# Minibinder variants against a bacterial MmcQ/YjbR family DNA-binding protein

Target sequence: MLGFLCSLEKVGSSKSLIHPTMPKKVDQLARVRKICFSLPEVTEVGAWGAPTFRIRSKMFAMYREDHHGDGRLGLWLKSTFDQQEALLEFDPIRFFKPAYVGPRGWIGLHLDKNSDEEVSFHVKEAYKLIAPRKLLEKFNI

Starting binder sequence: SKEIMETIAKIISIMKMLREMEAEKKKASGEPREEAADVIKAVSKDLDETIKKLERLLEEAANQ

Predicted starting complex, target first:
């Protein structure tokens, strides 16, 4: 009994960036929806042939399927120029500069190269840039 | 050449995307419609630049 639990905890806690396997195929949109809707007052609006995620009409995330046939499936997230620069410099495998909105300080995240925890972290950071301060304080975000 | 064909494919893909975006903008109002117009402008600029790339590639091929 005890040895069984210790083994499971080691395996569970050793999931790291050096273990890049994605889980078996997952509906990436459903995954993104679950993460985005865990945050207060998030709505989804279809725009540009893509799901967009908003708080009080302000967009912080856009789900982009491959629209050029280049195999890119990503989540475009509101960011800052400093954060965009840092992420692209340190991890160009997991992050990219998205078309059209990249020059406006957005960052792209490759969904098949990021864990749920990593996606959730960056979604929350994008949300925090847009959401009203009172809302963030109310929910301890 | 392969690069010419890839550039043509990109142009076609962008033109299809713009068609969808214009149709969606037509159904939208207020802030979503304004966001539509801004992004359509950026996508249109990318189309123009991609067409210029294709023109350059065709000129290079003609001079070989």
């Amino acid at each position: 009994m005890l040895g069984f639990l210790c083994s499971l905890e080691k395996v569970g806690s050793s999931k790291s960036l050096i273990h890049p396997t994605m889980p078996k195929k997952v509906d990436q949109l459903a995954r993104v929806r679950k993460i985005c809707f865990s945050l207060p007052e998030v709505t989804e609006v279809g725009a540009w042939g893509a799901p967009t995620f908003r708080i009080r009409s302000k967009m912080f995330a856009m789900y982009r399927e491959d629209h050029h046939g280049d195999g890119r499936l990503g989540l475009w997230l509101k960011s800052t120029f400093d954060q965009q620069e840092a992420l692209l410099e340190f991890d160009p495998i997991r992050f990219f500069k998205p078309a059209y909105v990249g020059p406006r300080g957005w960052i792209g995240l490759h969904l098949d190269k990021n864990s749920d925890e990593e996606v959730s972290f960056h979604v929350k950071e994008a949300y925090k840039l847009i959401a009203p301060r009172k809302l963030l304080e109310k929910f301890n975000i | 050449s392969k690069e010419i064909m890839e550039t043509i494919a990109k142009i076609i893909s962008i033109m299809k995307m713009l068609r969808e975006m214009e149709a969606e903008k037509k159904k939208a109002s207020g802030e979503p419609r304004e966001e539509a117009a801004d992004v359509i402008k950026a996508v249109s600029k990318d189309l123009d630049e991609t067409i210029k790339k294709l023109e350059r590639l065709l000129e290079e091929a003609a001079n070989q």

All structures and outcomes described here were predicted by a model, not measured in experiments.

## Methionine 17 to valine, isoleucine 40 to phenylalanine, valine 43 to phenylalanine

Each variant was built on the reference, the best design so far. The first reference, the starting binder, had no reliable placement on the target, so these residues had no assignable contacts. Predicted binding for this variant showed a loss. It was not reliably placed either, leaving the cause unclear.

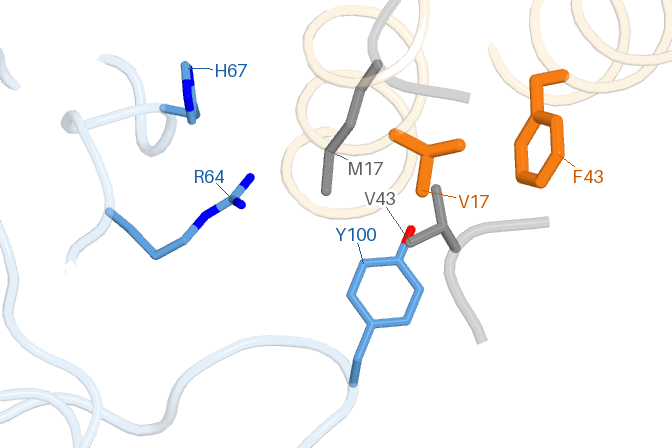
Methionine 17 to valine and valine 43 to phenylalanine, with old side chains gray, new ones orange, and target Arg64, His67 and Tyr100 blue. Dashes in these pictures mark polar contacts in a single prediction; the text counts only contacts that most of the models share.

## Glutamate 24 to glutamine, glutamate 31 to lysine, valine 43 to isoleucine

Binder Glu24 sat in helix 1, and Glu31 and Val43 in helix 2, all without known partners. Predicted affinity after these replacements was reduced. No dependable pose emerged to explain why.

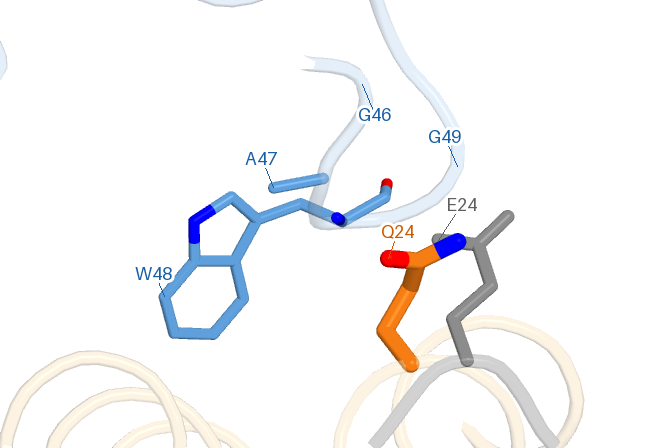
Glutamate 24 to glutamine, with target Ala47, Trp48 and Gly49.

## Methionine 21 to leucine, glutamate 24 to valine, glutamate 31 to lysine

The contacts of binder Met21, in helix 1, were as uncertain as those of the two glutamates. Together the replacements weakened the modelled interaction, and the binder's placement stayed unresolved.

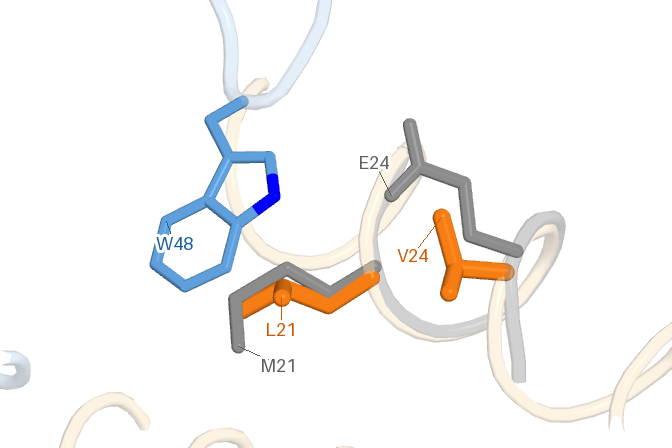
Methionine 21 to leucine and glutamate 24 to valine near target Trp48, with the old binder overlaid on the new pose.

## Glutamate 24 to aspartate

This replacement shortened binder Glu24, still without a defined partner, and kept its charge. With aspartate in place, predicted binding was about the same. The pose remained uncertain, and glutamate was retained.

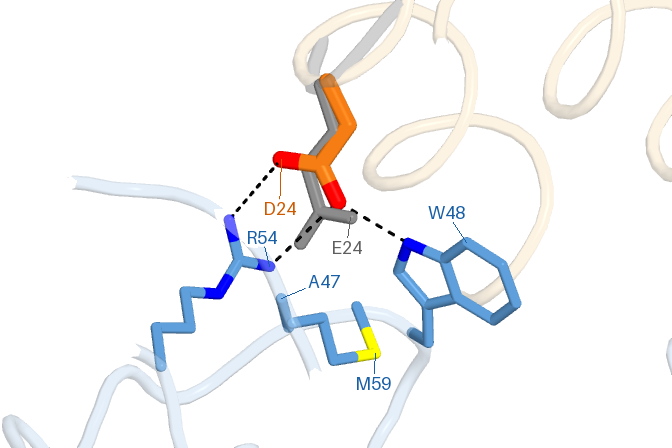
Glutamate 24 to aspartate near target Trp48 and Arg54, with the old binder overlaid on the new pose.

## Serine 13 to threonine, methionine 17 to glutamine, alanine 36 to phenylalanine

These positions spanned both binder helices and had no trustworthy contacts. Compared with the reference, the variant showed a loss of predicted affinity, again without an interpretable pose. The starting binder remained the reference.

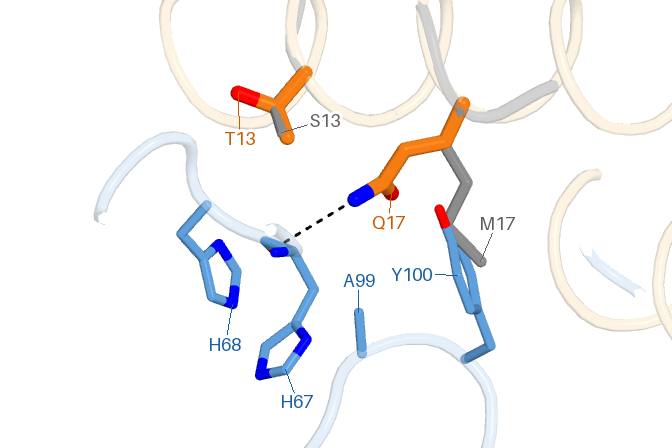
Serine 13 to threonine and methionine 17 to glutamine near target His68 and Tyr100, with the old binder overlaid on the new pose.

## Isoleucine 14 to leucine

Binder Ile14, in helix 1, had no established contacts. Predicted binding showed a gain, and this variant became the reference. The binder now took a defined pose, although Leu14 only grazed target Tyr100. Leucine suits helices better than the beta-branched isoleucine, which may have mattered more than that contact.

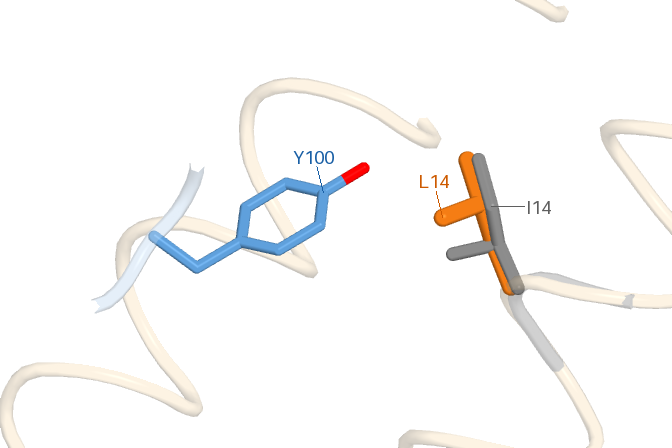
Isoleucine 14 to leucine near target Tyr100, with the old binder overlaid on the new pose.

## Glutamate 24 to valine, glutamate 34 to aspartate, valine 39 to glutamate

Binder Glu24 made a hydrogen bond to target Trp48 and a salt bridge with Arg54. In helix 2, Glu34 brushed target Arg104, and Val39 lay against target Trp48, Tyr100 and Val101. Computed affinity after the replacements was greatly reduced, and the defined pose was lost. Removing polar bonds or putting charge into a hydrophobic patch could each have contributed.

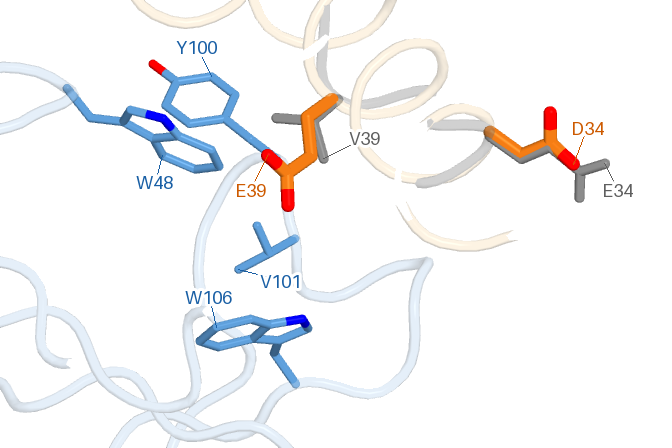
Valine 39 to glutamate and glutamate 34 to aspartate, overlaid on the earlier pose, with target Trp48, Tyr100, Val101 and Trp106.

## Serine 13 to aspartate

Binder Ser13, in helix 1, made no lasting target contact. The replacement left the predicted interaction essentially unchanged and was not kept. Asp13 hydrogen-bonded to target His68, while binder Glu35 traded its hydrogen bond to target Trp106 for a salt bridge with Arg104. These changes may have offset one another.

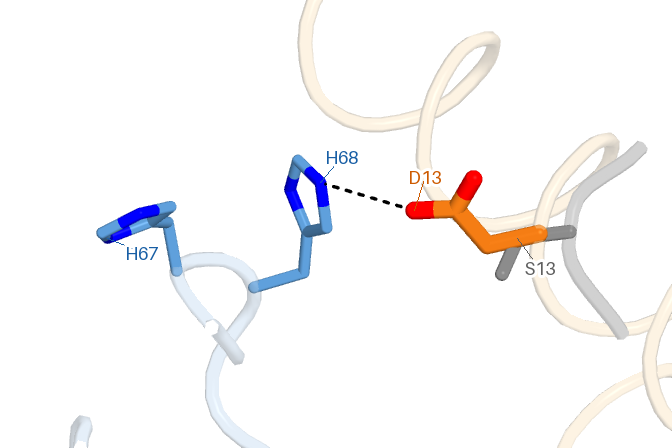
Serine 13 to aspartate, with target His67 and His68.

## Proline 32 to glutamate

Binder Pro32, near the start of helix 2, had no consistent partner. With glutamate in place, predicted binding was stronger, and the variant became the reference. Glu32 rested against target Lys58, while binder Lys10 lost contact with target His68. Charge complementarity with Lys58 may have helped, though no salt bridge appeared.

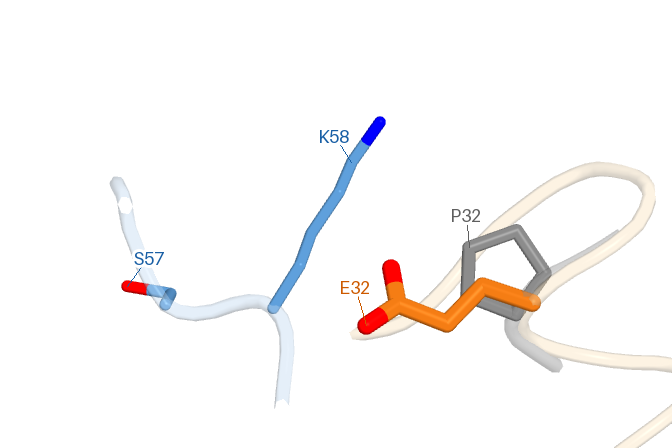
Proline 32 to glutamate, with target Ser57 and Lys58.

## Valine 43 to phenylalanine

Binder Val43 packed against target Tyr100. Compared with the reference, the variant showed a large loss of predicted affinity. It could no longer be placed reliably, perhaps because the ring was too bulky to fit beside the tyrosine.

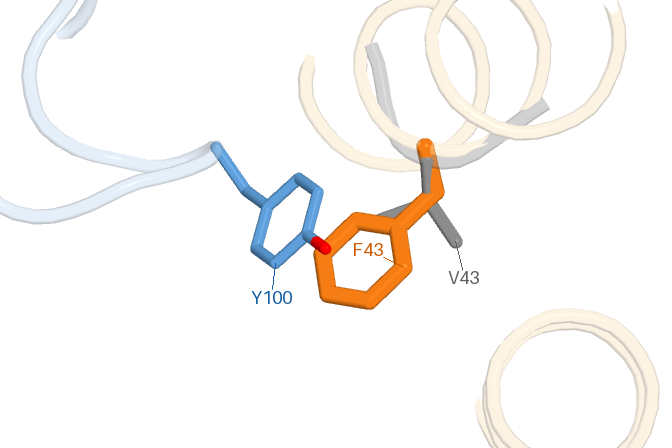
Valine 43 to phenylalanine, with target Tyr100.

## Alanine 36 to leucine

Binder Ala36, in helix 2, made no stable target contact. Predicted binding showed a large gain, making this variant the reference. Leu36 reached target Trp48, and binder Glu24 also settled against that ring, while binder Glu20 left target Ala47. Leucine probably filled hydrophobic space that alanine had left empty.

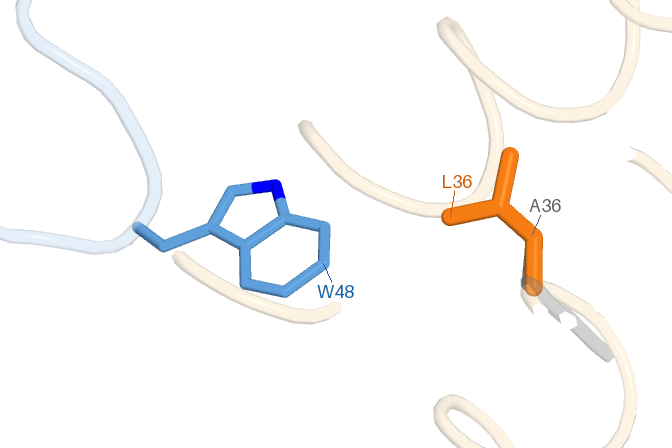
Alanine 36 to leucine, with target Trp48.

## Glutamate 20 to leucine, glutamate 32 to alanine, aspartate 46 to glutamate

Binder Glu20, in helix 1, lay against target Trp48 and hydrogen-bonded to its backbone. In helix 2, Glu32 now only skimmed target Ser57 and Lys58, while Asp46 both touched and hydrogen-bonded to target Tyr100. Predicted affinity after the replacements fell sharply, and no reliable pose remained. Leucine's side chain cannot hydrogen-bond, and a longer acid might misalign with Tyr100, but neither effect was isolated.

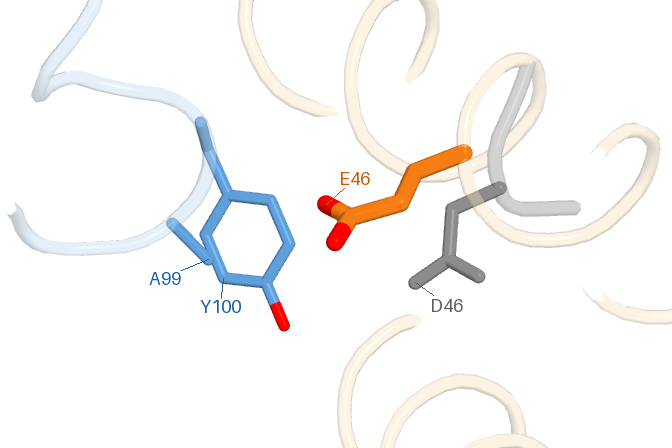
Aspartate 46 to glutamate, with target Ala99 and Tyr100.

## Glutamate 35 to aspartate

Binder Glu35, in helix 2, formed a salt bridge with target Lys78, hydrogen-bonded to Trp106 and leaned on Arg104. Shortening it weakened the modelled interaction. Asp35 made only a salt bridge with target Arg104, apparently lacking the reach for the other partners.

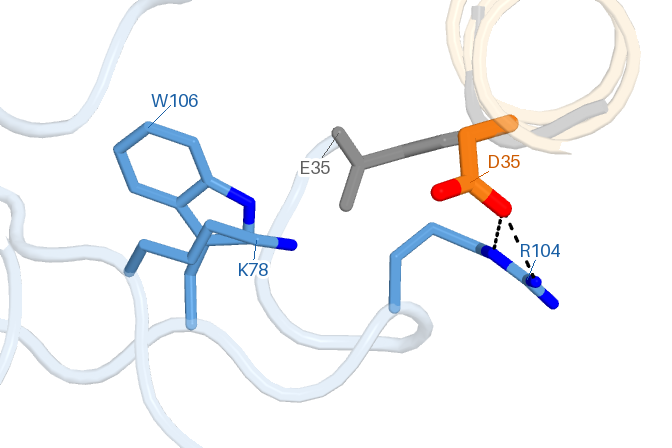
Glutamate 35 to aspartate, with target Lys78, Arg104 and Trp106.

## Aspartate 38 to glutamate

Binder Asp38, in helix 2, sat against target Arg104 in a salt bridge. With glutamate in place, predicted binding was far weaker. Glu38 still touched the arginine but lost the bridge, and binder Glu35 lost its contacts with target Arg104 and Trp106, although binder Glu20 regained target Ala47. The extra length probably disrupted a closely fitted polar network.

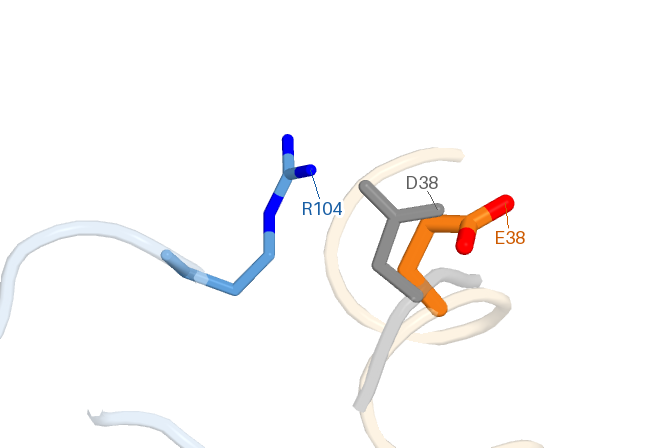
Aspartate 38 to glutamate, with target Arg104.

## Serine 13 to aspartate, valine 39 to isoleucine, alanine 42 to asparagine

Binder Ser13 lacked a steady partner. In helix 2, Val39 touched target Trp48 and Val101, and Ala42 touched target Tyr100. The variant showed a gain in predicted affinity and became the reference.

Asp13 hydrogen-bonded to target His68, which binder Lys10 and Leu14 now also contacted. Ile39 kept valine's partners, and Asn42 added a hydrogen bond to the backbone of target Tyr100. Since Asp13 alone had been neutral in an earlier reference, fuller packing or the backbone bond may have helped, but their shares are unknown.

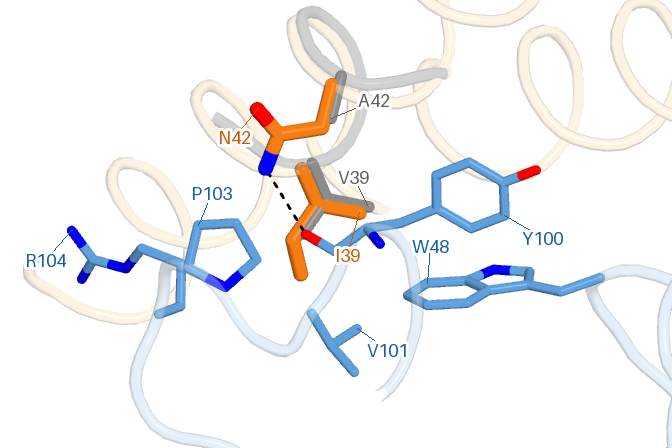
Valine 39 to isoleucine and alanine 42 to asparagine, with target Trp48, Tyr100 and Val101.

## Glutamate 24 to valine

Binder Glu24 lay against target Trp48, hydrogen-bonded to it and formed a salt bridge with Arg54. Predicted binding showed a large loss, and the reference stood. Val24 held no steady contact, though binder Glu20 picked up target Ala47. Losing glutamate's interactions was the likely cause. Aspartate had been tolerated here, but only in a binder without a defined pose.

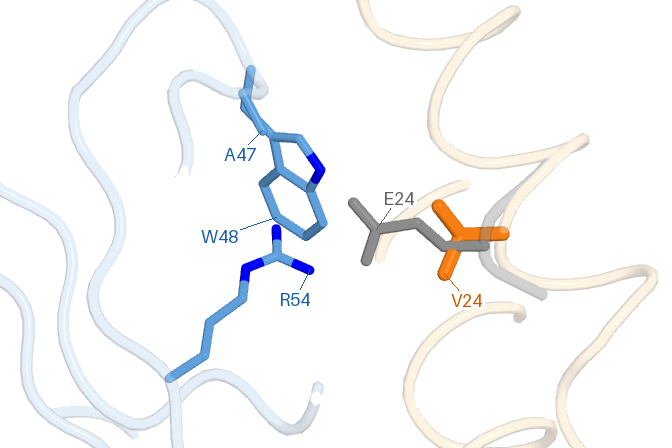
Glutamate 24 to valine, with target Ala47, Trp48 and Arg54.

## The overall design and what the predictions favored

The best design was predicted to bind far better than the start. It carried serine 13 to aspartate, isoleucine 14 to leucine, proline 32 to glutamate, alanine 36 to leucine, valine 39 to isoleucine and alanine 42 to asparagine.

Final sequence: SKEIMETIAKIIDLMKMLREMEAEKKKASGEEREELADIIKNVSKDLDETIKKLERLLEEAANQ

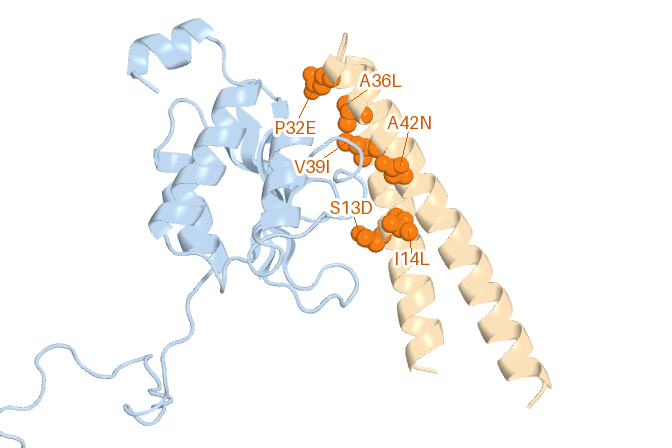
The final complex, with the target pale blue, the binder pale orange and side chains differing from the start as orange spheres.

The predictions favored aliphatic side chains around target Trp48 and Tyr100, supplied by binder Met17, Met21, Leu36, Ile39 and Val43. Leucine was much preferred to alanine at position 36, whereas position 43 favored compact valine over phenylalanine.

Around that core, they favored acids: binder Glu24 for target Trp48 and Arg54, Glu35 for target Lys78 and Trp106, and Asp38 for target Arg104. Binder Asp13, Glu20, Asn42 and Asp46 added hydrogen bonds whose individual benefit was not established. Leu14 and Glu32 were each favored despite little direct contact.

The predictions argued against aromatic bulk at binder position 43, valine at 24, and swapping acid lengths at 35 or 38, where keeping the charge was not enough. Charge at position 39 also looked unfavorable, though it was tried only alongside other replacements.